# Antibody variants against a molybdopterin converting factor subunit

The target is the small subunit of molybdopterin converting factor from Pedobacter.

Target sequence: MEIELITFGKIVDFLPAQKIMLEDIPDTDGLKLYLEKSYPQLKTMKYKLALDQQMVQSNAQLKNNARIAIMPPFSGG

Starting antibody Fv, numbered sequentially along each chain: VH: QVQLVQSGAEVKKPGASVKVSCKAFGYTFTDYLIHWVRQAPGQGLEWVGWIHPRTGIVNYAQKFQGRVTMTRDTSISTAYMELSRLRSDDTAVYYCARGDLRRITIDIWGQGTMVTVSS VL: DIQMTQSPSSVSASVGDRVTIACRASESDEESSNWYQQRPGKAPQLLIYAASNLQSGVPSRFSGSGSGTDFTLTINSLQPEDFATYYCQQSDFILWTFGGGTKLEIK

Here is the predicted structure of the unmutated complex.
């Protein structure tokens, strides 16, 4: 499946906005692991995801053309 | 230098739609958000939403969900906001403004477009 | 959604005075706090970002402070050109909210 990714704050510097083709990654927990493997800087920081304009509070299913935003915490980082 | 230039004033009847344009100059259009913010006469600022020009991803204030559509044409560095089913309380100046993705600011504002809704 | 309370709604002051404008957010979750100036008939301009950082070109008589839910804008030694309306603004990257504004009038 394909997803669209947008990034904010200092994450922009190492993870640009892009489309990603995912294989066998059906949910946001899997997406987090995939991104942390591909971009190790995420492992060393706190960050939040939004799925289709809603903050991800718990594991959520992904569908084709899902829109994912990745953002750092403000000041509390 | 860096600026946003908006389309001219519009007068509409209730129930119509309006589409305001916002052309960017002097910077890489796809590197920044475009916000839309409105201000009714004598009132404060009200955020309408943003578009990410590179991806076309949008986010709207809940109040406008279902009535607003934000688009862009990256080939001419232009953003658009369309508001449908207009009513008299949509009368306002509509600003487009550049959003800095890193600092999370709105740093460059267009001149504003007056939209008047009257019968 | 974040609710913003800005006070006072208006203030009259003399040139040279120190003026403080307050902003309170309904939630203290990880958010950016910015301040804007709008002169009559003009588009807003960014003054302060991330609570306390001056935007390039902003006079040093402007300062911002605060964290969590409470933020302030201070103008030291008020000047005639500071006659304007001031807005605080909060964002969690996705949602953006302005305060109701403070109209500053020079006596």
């Amino acid at each position: 499946m394909e997803i669209e990714l947008i990034t904010f704050g200092k994450i922009v510097d190492f993870l640009p906005a892009q489309k990603i083709m995912l294989e066998d990654i059906p949910d946001t927990d899997g997406l987090k692991l995939y991104l942390e493997k591909s971009y190790p800087q995420l492992k060393t920081m706190k960050y939040k995801l939004a799925l289709d304009q809603q903050m991800v509070q718990s594991n959520a299913q992904l569908k084709n053309n899902a829109r994912i935003a990745i953002m750092p915490p403000f000041s509390g980082g | 230098q860096v600026q946003l230039v908006q389309s001219g004033a519009e007068v509409k009847k209730p129930g119509a739609s309006v589409k305001v344009s916002c052309k960017a100059f002097g910077y890489t259009f796809t590197d920044y958000l475009i916000h839309w913010v409105r201000q009714a006469p004598g009132q404060g600022l009200e955020w309408v939403g943003w578009i990410h020009p590179r991806t076309g991803i949008v986010n709207y204030a809940q109040k406008f969900q279902g009535r607003v559509t934000m688009t862009r044409d990256t080939s001419i560095s232009t953003a658009y906001m369309e508001l449908s089913r207009l009513r008299s309380d949509d009368t306002a100046v509509y600003y487009c403004a550049r959003g800095d993705l890193r600092r999370i600011t709105i740093d460059i504002w267009g001149q504003g477009t007056m939209v008047t809704v009257s019968s | 959604d974040i609710q913003m309370t800005q006070s006072p709604s208006s203030v009259s002051a003399s040139v040279g005075d120190r003026v403080t404008i307050a902003c309170r957010a309904s939630e203290s979750d990880e958010e950016s706090s910015n301040w804007y100036q709008q002169r009559p008939g003009k588009a807003p301009q960014l003054l302060i970002y991330a609570a306390s950082n001056l935007q390039s070109g902003v006079p040093s008589r402007f300062s911002g402070s605060g964290s969590g839910t409470d933020f302030t804008l201070t103008i030291n030694s008020l000047q005639p050109e500071d006659f304007a309306t001031y807005y605080c603004q909060q964002s969690d990257f996705i949602l953006w909210t302005f305060g109701g504004g403070t109209k500053l009038e020079i006596k």

All structures and outcomes here are computed predictions, untested by experiment.

## Round 1: VL S32→D

VL S32→D, in CDR-L1, leaves predicted affinity about the same. Serine rests against target F74, whereas aspartate only grazes F74 and S75. VL E31 picks up contact with that ring as VH I104 loses it, so the shifts may cancel. The starting design remains the template, the version on which changes are made and judged.

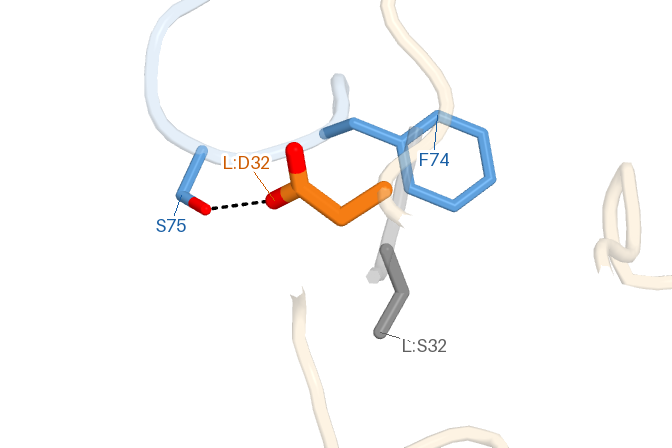
VL S32→D, with the old side chain in gray, the new one in orange, and target F74 and S75 in blue. Only one of the repeated predictions is pictured each time, with dashes for its possible hydrogen bonds; only those that persist from model to model count as bonds in the text.

## Round 2: VL F93→M

VL F93→M, in CDR-L3, comes out level in the prediction. Both side chains lie against target F8, M71, P72 and F74, suggesting that a flexible hydrophobic group can stand in for the ring. The template keeps phenylalanine.

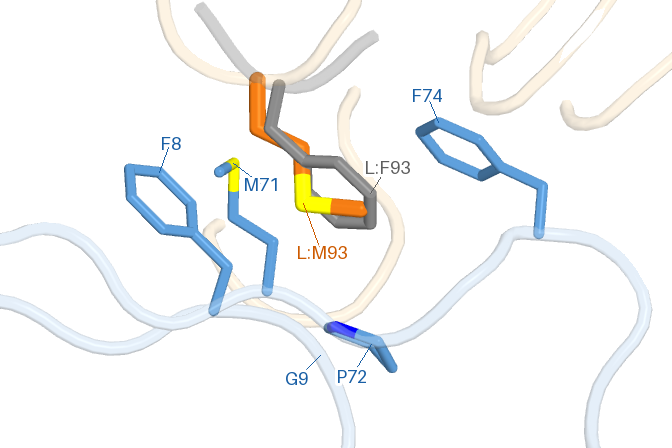
VL F93→M among target F8, M71, P72 and F74.

## Round 3: VH R102→K

With VH R102→K, in CDR-H3, predicted binding is essentially unchanged. Lysine, also long and positive, preserves the salt bridge to target D13 and the packing against V12, while adding contact with G9. Arginine stays in the template.

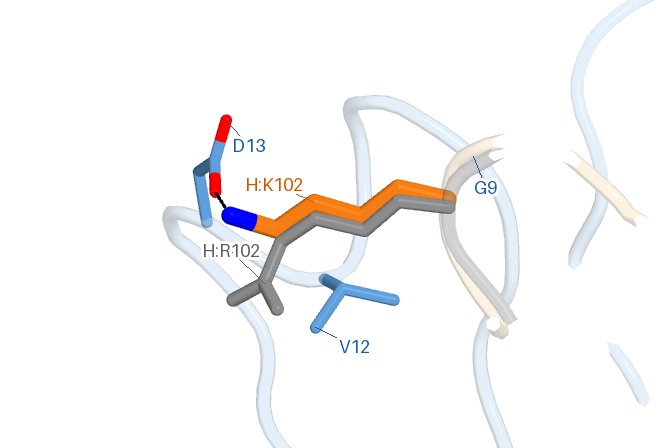
VH R102→K beside target G9, V12 and D13.

## Round 4: VH R102→M

VH R102→M has a negative predicted effect. Like lysine, methionine touches target G9 and V12, but it cannot form the salt bridge to D13. The comparison points to charge as the useful feature, although VH W50 also loses contact with target F8. The change is dropped.

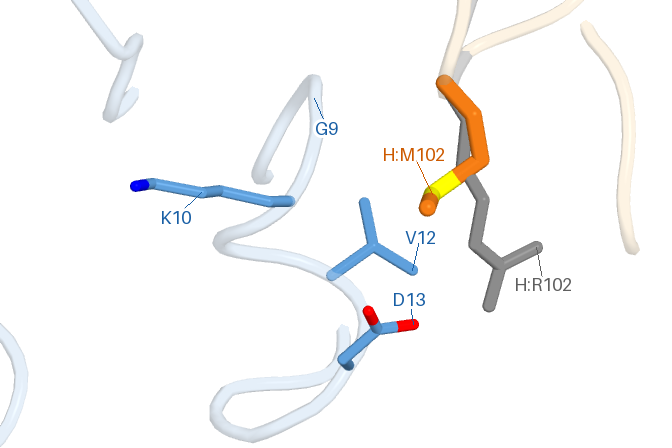
VH R102→M with target G9, K10, V12 and D13.

## Round 5: VH I104→G

After VH I104→G, in CDR-H3, predicted affinity decreases. Isoleucine spans the aromatic rings of target F8 and F74, while glycine, lacking a side chain, makes no lasting contact. Lost hydrophobic packing is the likely cost, and the template stands.

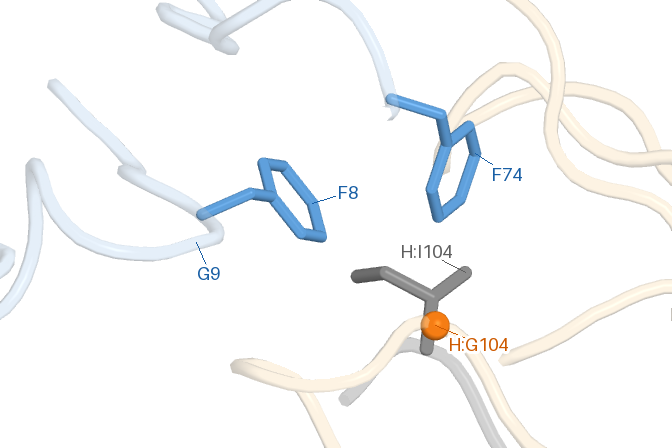
VH I104→G near target F8, G9 and F74.

## Round 6: VL S32→N

VL S32→N comes out ahead in the prediction. Asparagine meets target F74 just as serine does. Around it, VL D92 gains contact with that ring, VH I104 loses it, and VL E30 leaves target P73. A neutral amide may suit the aromatic surface better than the charged aspartate of round 1, but the contacts do not clearly explain the gain. VL N32 enters the template.

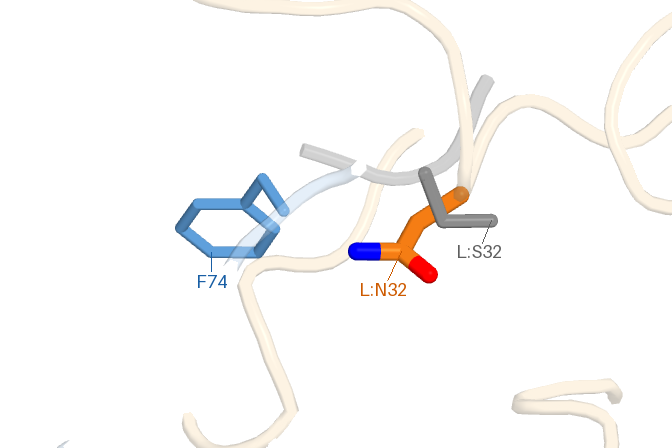
VL S32→N next to target F74.

## Round 7: VL E30→D

With VL E30→D, in CDR-L1, predicted binding is stronger. In the current template, glutamate has no stable hold on the target. Aspartate forms a salt bridge with target K48, fits against P73 and F74, and hydrogen-bonds to the backbone of F74 and S75. VH I104 also regains target F74. The same charge on a shorter side chain seems better placed for this loop, and VL D30 is carried forward.

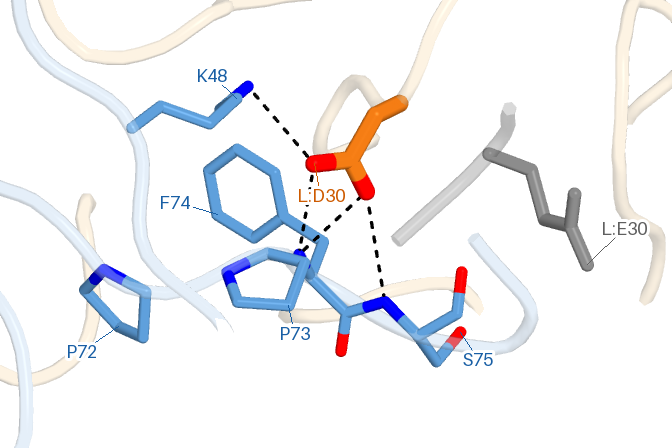
VL E30→D, with the old binder overlaid on the new pose, near target K48, P73, F74 and S75.

## Round 8: VH I104→G

On the updated template, VH I104→G gives far lower predicted affinity. Once more, glycine forfeits the contacts with target F8 and F74. This time VH I57 also loses target I6 and VL I94 loses target A50, which may help explain the larger penalty. Isoleucine stays.

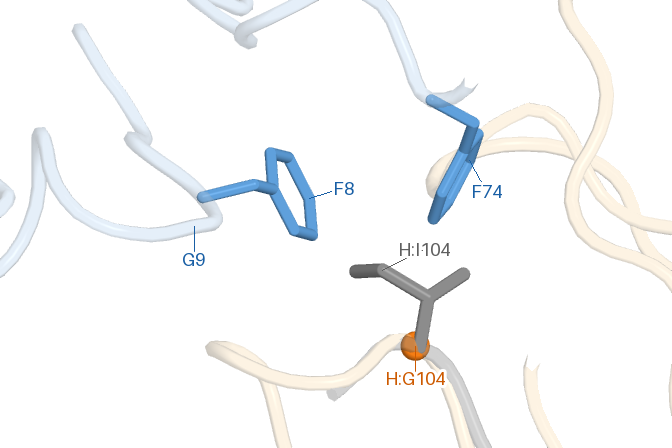
VH I104→G with target F8, G9 and F74.

## Round 9: VH N59→P

VH N59→P, in CDR-H2, has a roughly neutral predicted effect. Asparagine and proline both sit against target Q53, so the amide appears dispensable in this setting. The template retains asparagine.

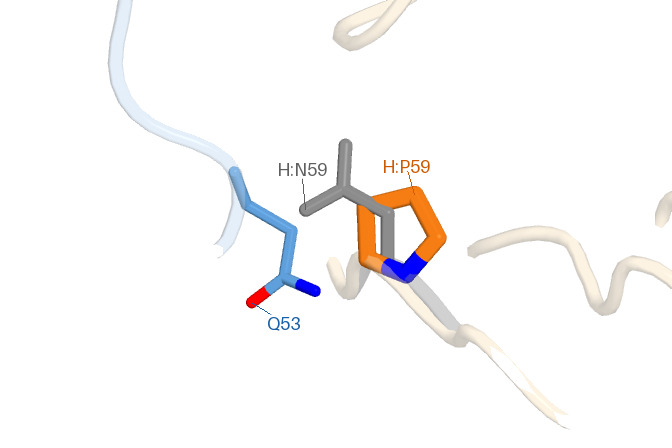
VH N59→P beside target Q53.

## Round 10: VH I104→L

VH I104→L comes out behind in the prediction. Leucine keeps the contact with target F74 but misses F8. Since it matches isoleucine in size and is similarly hydrophobic, the position of the branch probably matters. The change is set aside.

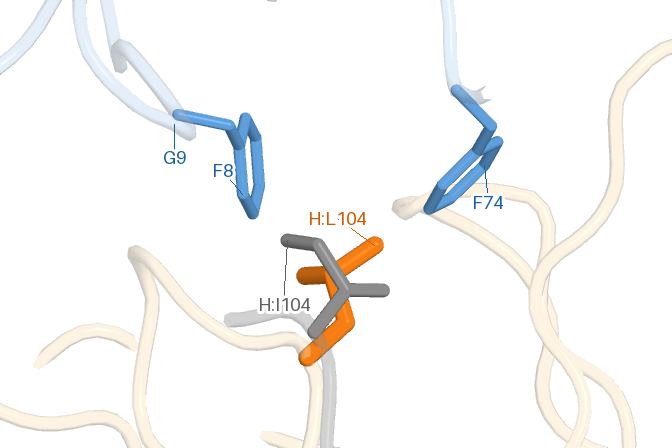
VH I104→L near target F8, G9 and F74.

## Round 11: VL N32→I

For VL N32→I, predicted binding is weaker. Isoleucine touches target F74 as asparagine does, but VH I104, VL D30 and VL F93 all stop packing against that ring. The branched side chain may disturb how these neighbors fit around it. The template keeps asparagine.

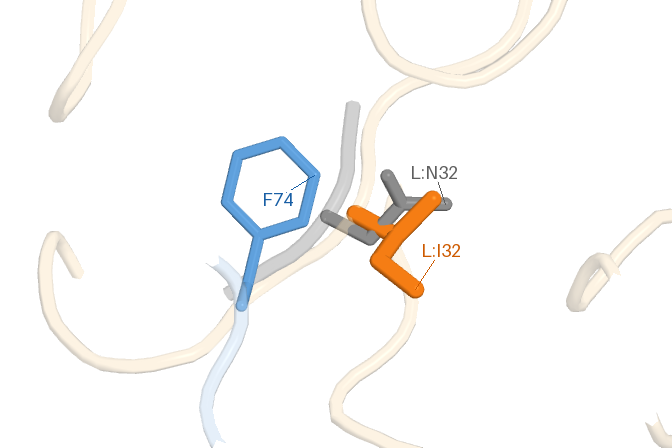
VL N32→I beside target F74.

## Round 12: VL S91→I

With VL S91→I, in CDR-L3, predicted affinity increases. Serine hardly reaches target F74, whereas isoleucine settles against it, plausibly filling a gap with nonpolar surface. Farther away, VH H52 and T55 gain target A17 and VH Y60 gains a backbone hydrogen bond with target Q53, while VH I57 loses target I6 and R67. The benefit may therefore include a wider adjustment. VL I91 joins the template.

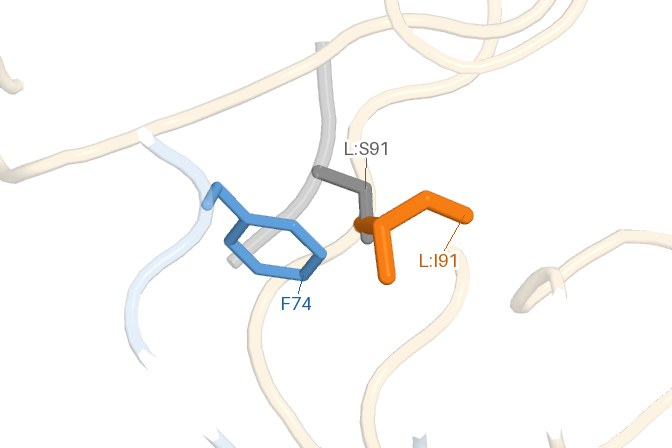
VL S91→I next to target F74.

## Round 13: VH I104→Q

VH I104→Q lowers predicted affinity. Glutamine reaches both target F8 and F74, as isoleucine does, so missing contacts are not the explanation. More likely, burying a polar amide between nonpolar rings costs favorable interactions with water. The template is unchanged.

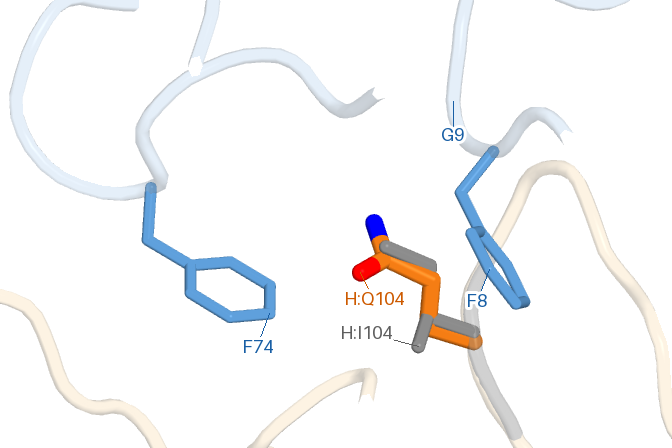
VH I104→Q with target F8, G9 and F74.

## Round 14: VH L101→P

For VH L101→P, in CDR-H3, the predicted effect is negative. Proline retains the contact with target F8 and the backbone-to-backbone hydrogen bond with G9, but trades I6 for V12. Its shorter reach or its constrained backbone could be responsible. Leucine remains in place.

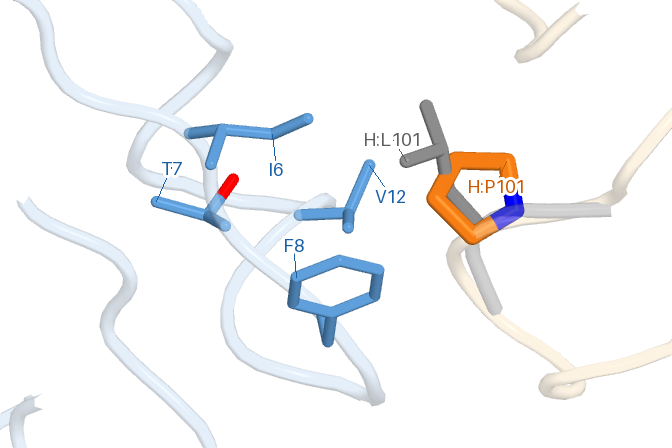
VH L101→P among target I6, T7, F8 and V12.

## Round 15: VH T55→W

VH T55→W, in CDR-H2, comes out far behind in the prediction. Threonine touches target A17, and tryptophan extends this to Q18 and K19. However, VH Y60 loses its hydrogen bond with target Q53, VH L101 loses target I6, and VH R102 loses target V12. The bulky ring may shift the binder in a way that new contacts cannot repay. The change is not kept.

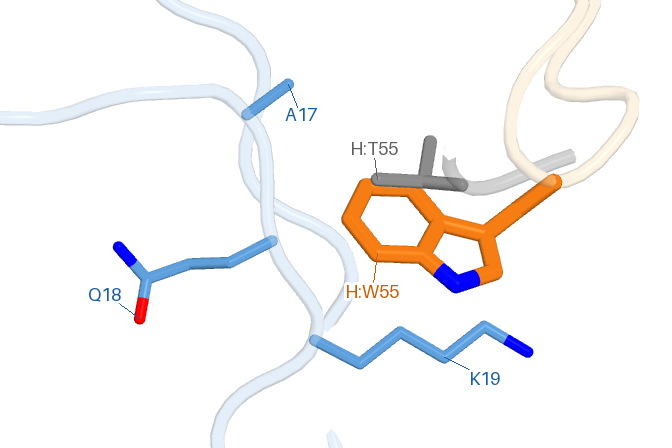
VH T55→W alongside target A17, Q18 and K19.

## The resulting design

The best design combines VL E30→D + S32→N + S91→I with an unchanged VH. Its predicted binding is far stronger than that of the start, and its interface is modelled with confidence.

Final sequence: VH: QVQLVQSGAEVKKPGASVKVSCKAFGYTFTDYLIHWVRQAPGQGLEWVGWIHPRTGIVNYAQKFQGRVTMTRDTSISTAYMELSRLRSDDTAVYYCARGDLRRITIDIWGQGTMVTVSS VL: DIQMTQSPSSVSASVGDRVTIACRASESDDENSNWYQQRPGKAPQLLIYAASNLQSGVPSRFSGSGSGTDFTLTINSLQPEDFATYYCQQIDFILWTFGGGTKLEIK

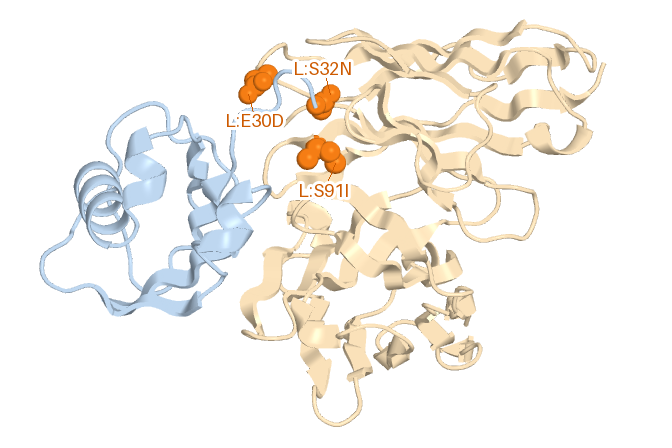
The whole complex, with the target in pale blue, the binder in pale orange, and the side chains of VL E30→D + S32→N + S91→I as orange spheres.

## What this target wants from a binder

The predictions favor a close hydrophobic fit around target F8 and F74. Isoleucine at VH 104 reaches both rings, isoleucine at VL 91 adds packing against target F74, and leucine at VH 101 covers target I6 and F8. At VL 32, neutral, polar asparagine does best among the residues tried. VL 93 accepts either phenylalanine or methionine in the starting design, and VH 59 tolerates proline where tested.

Around this core, the predictions favor well-placed charges: a short acidic side chain at VL 30 for target K48 and the nearby loop backbone, and arginine or lysine at VH 102 for target D13.

They disfavor glycine, leucine or glutamine at VH 104, uncharged methionine at VH 102, proline at VH 101, isoleucine at VL 32 and bulky tryptophan at VH 55. A side chain that touches more of the target can still lower predicted affinity, so each change is best judged together with its effects on the rest of the interface.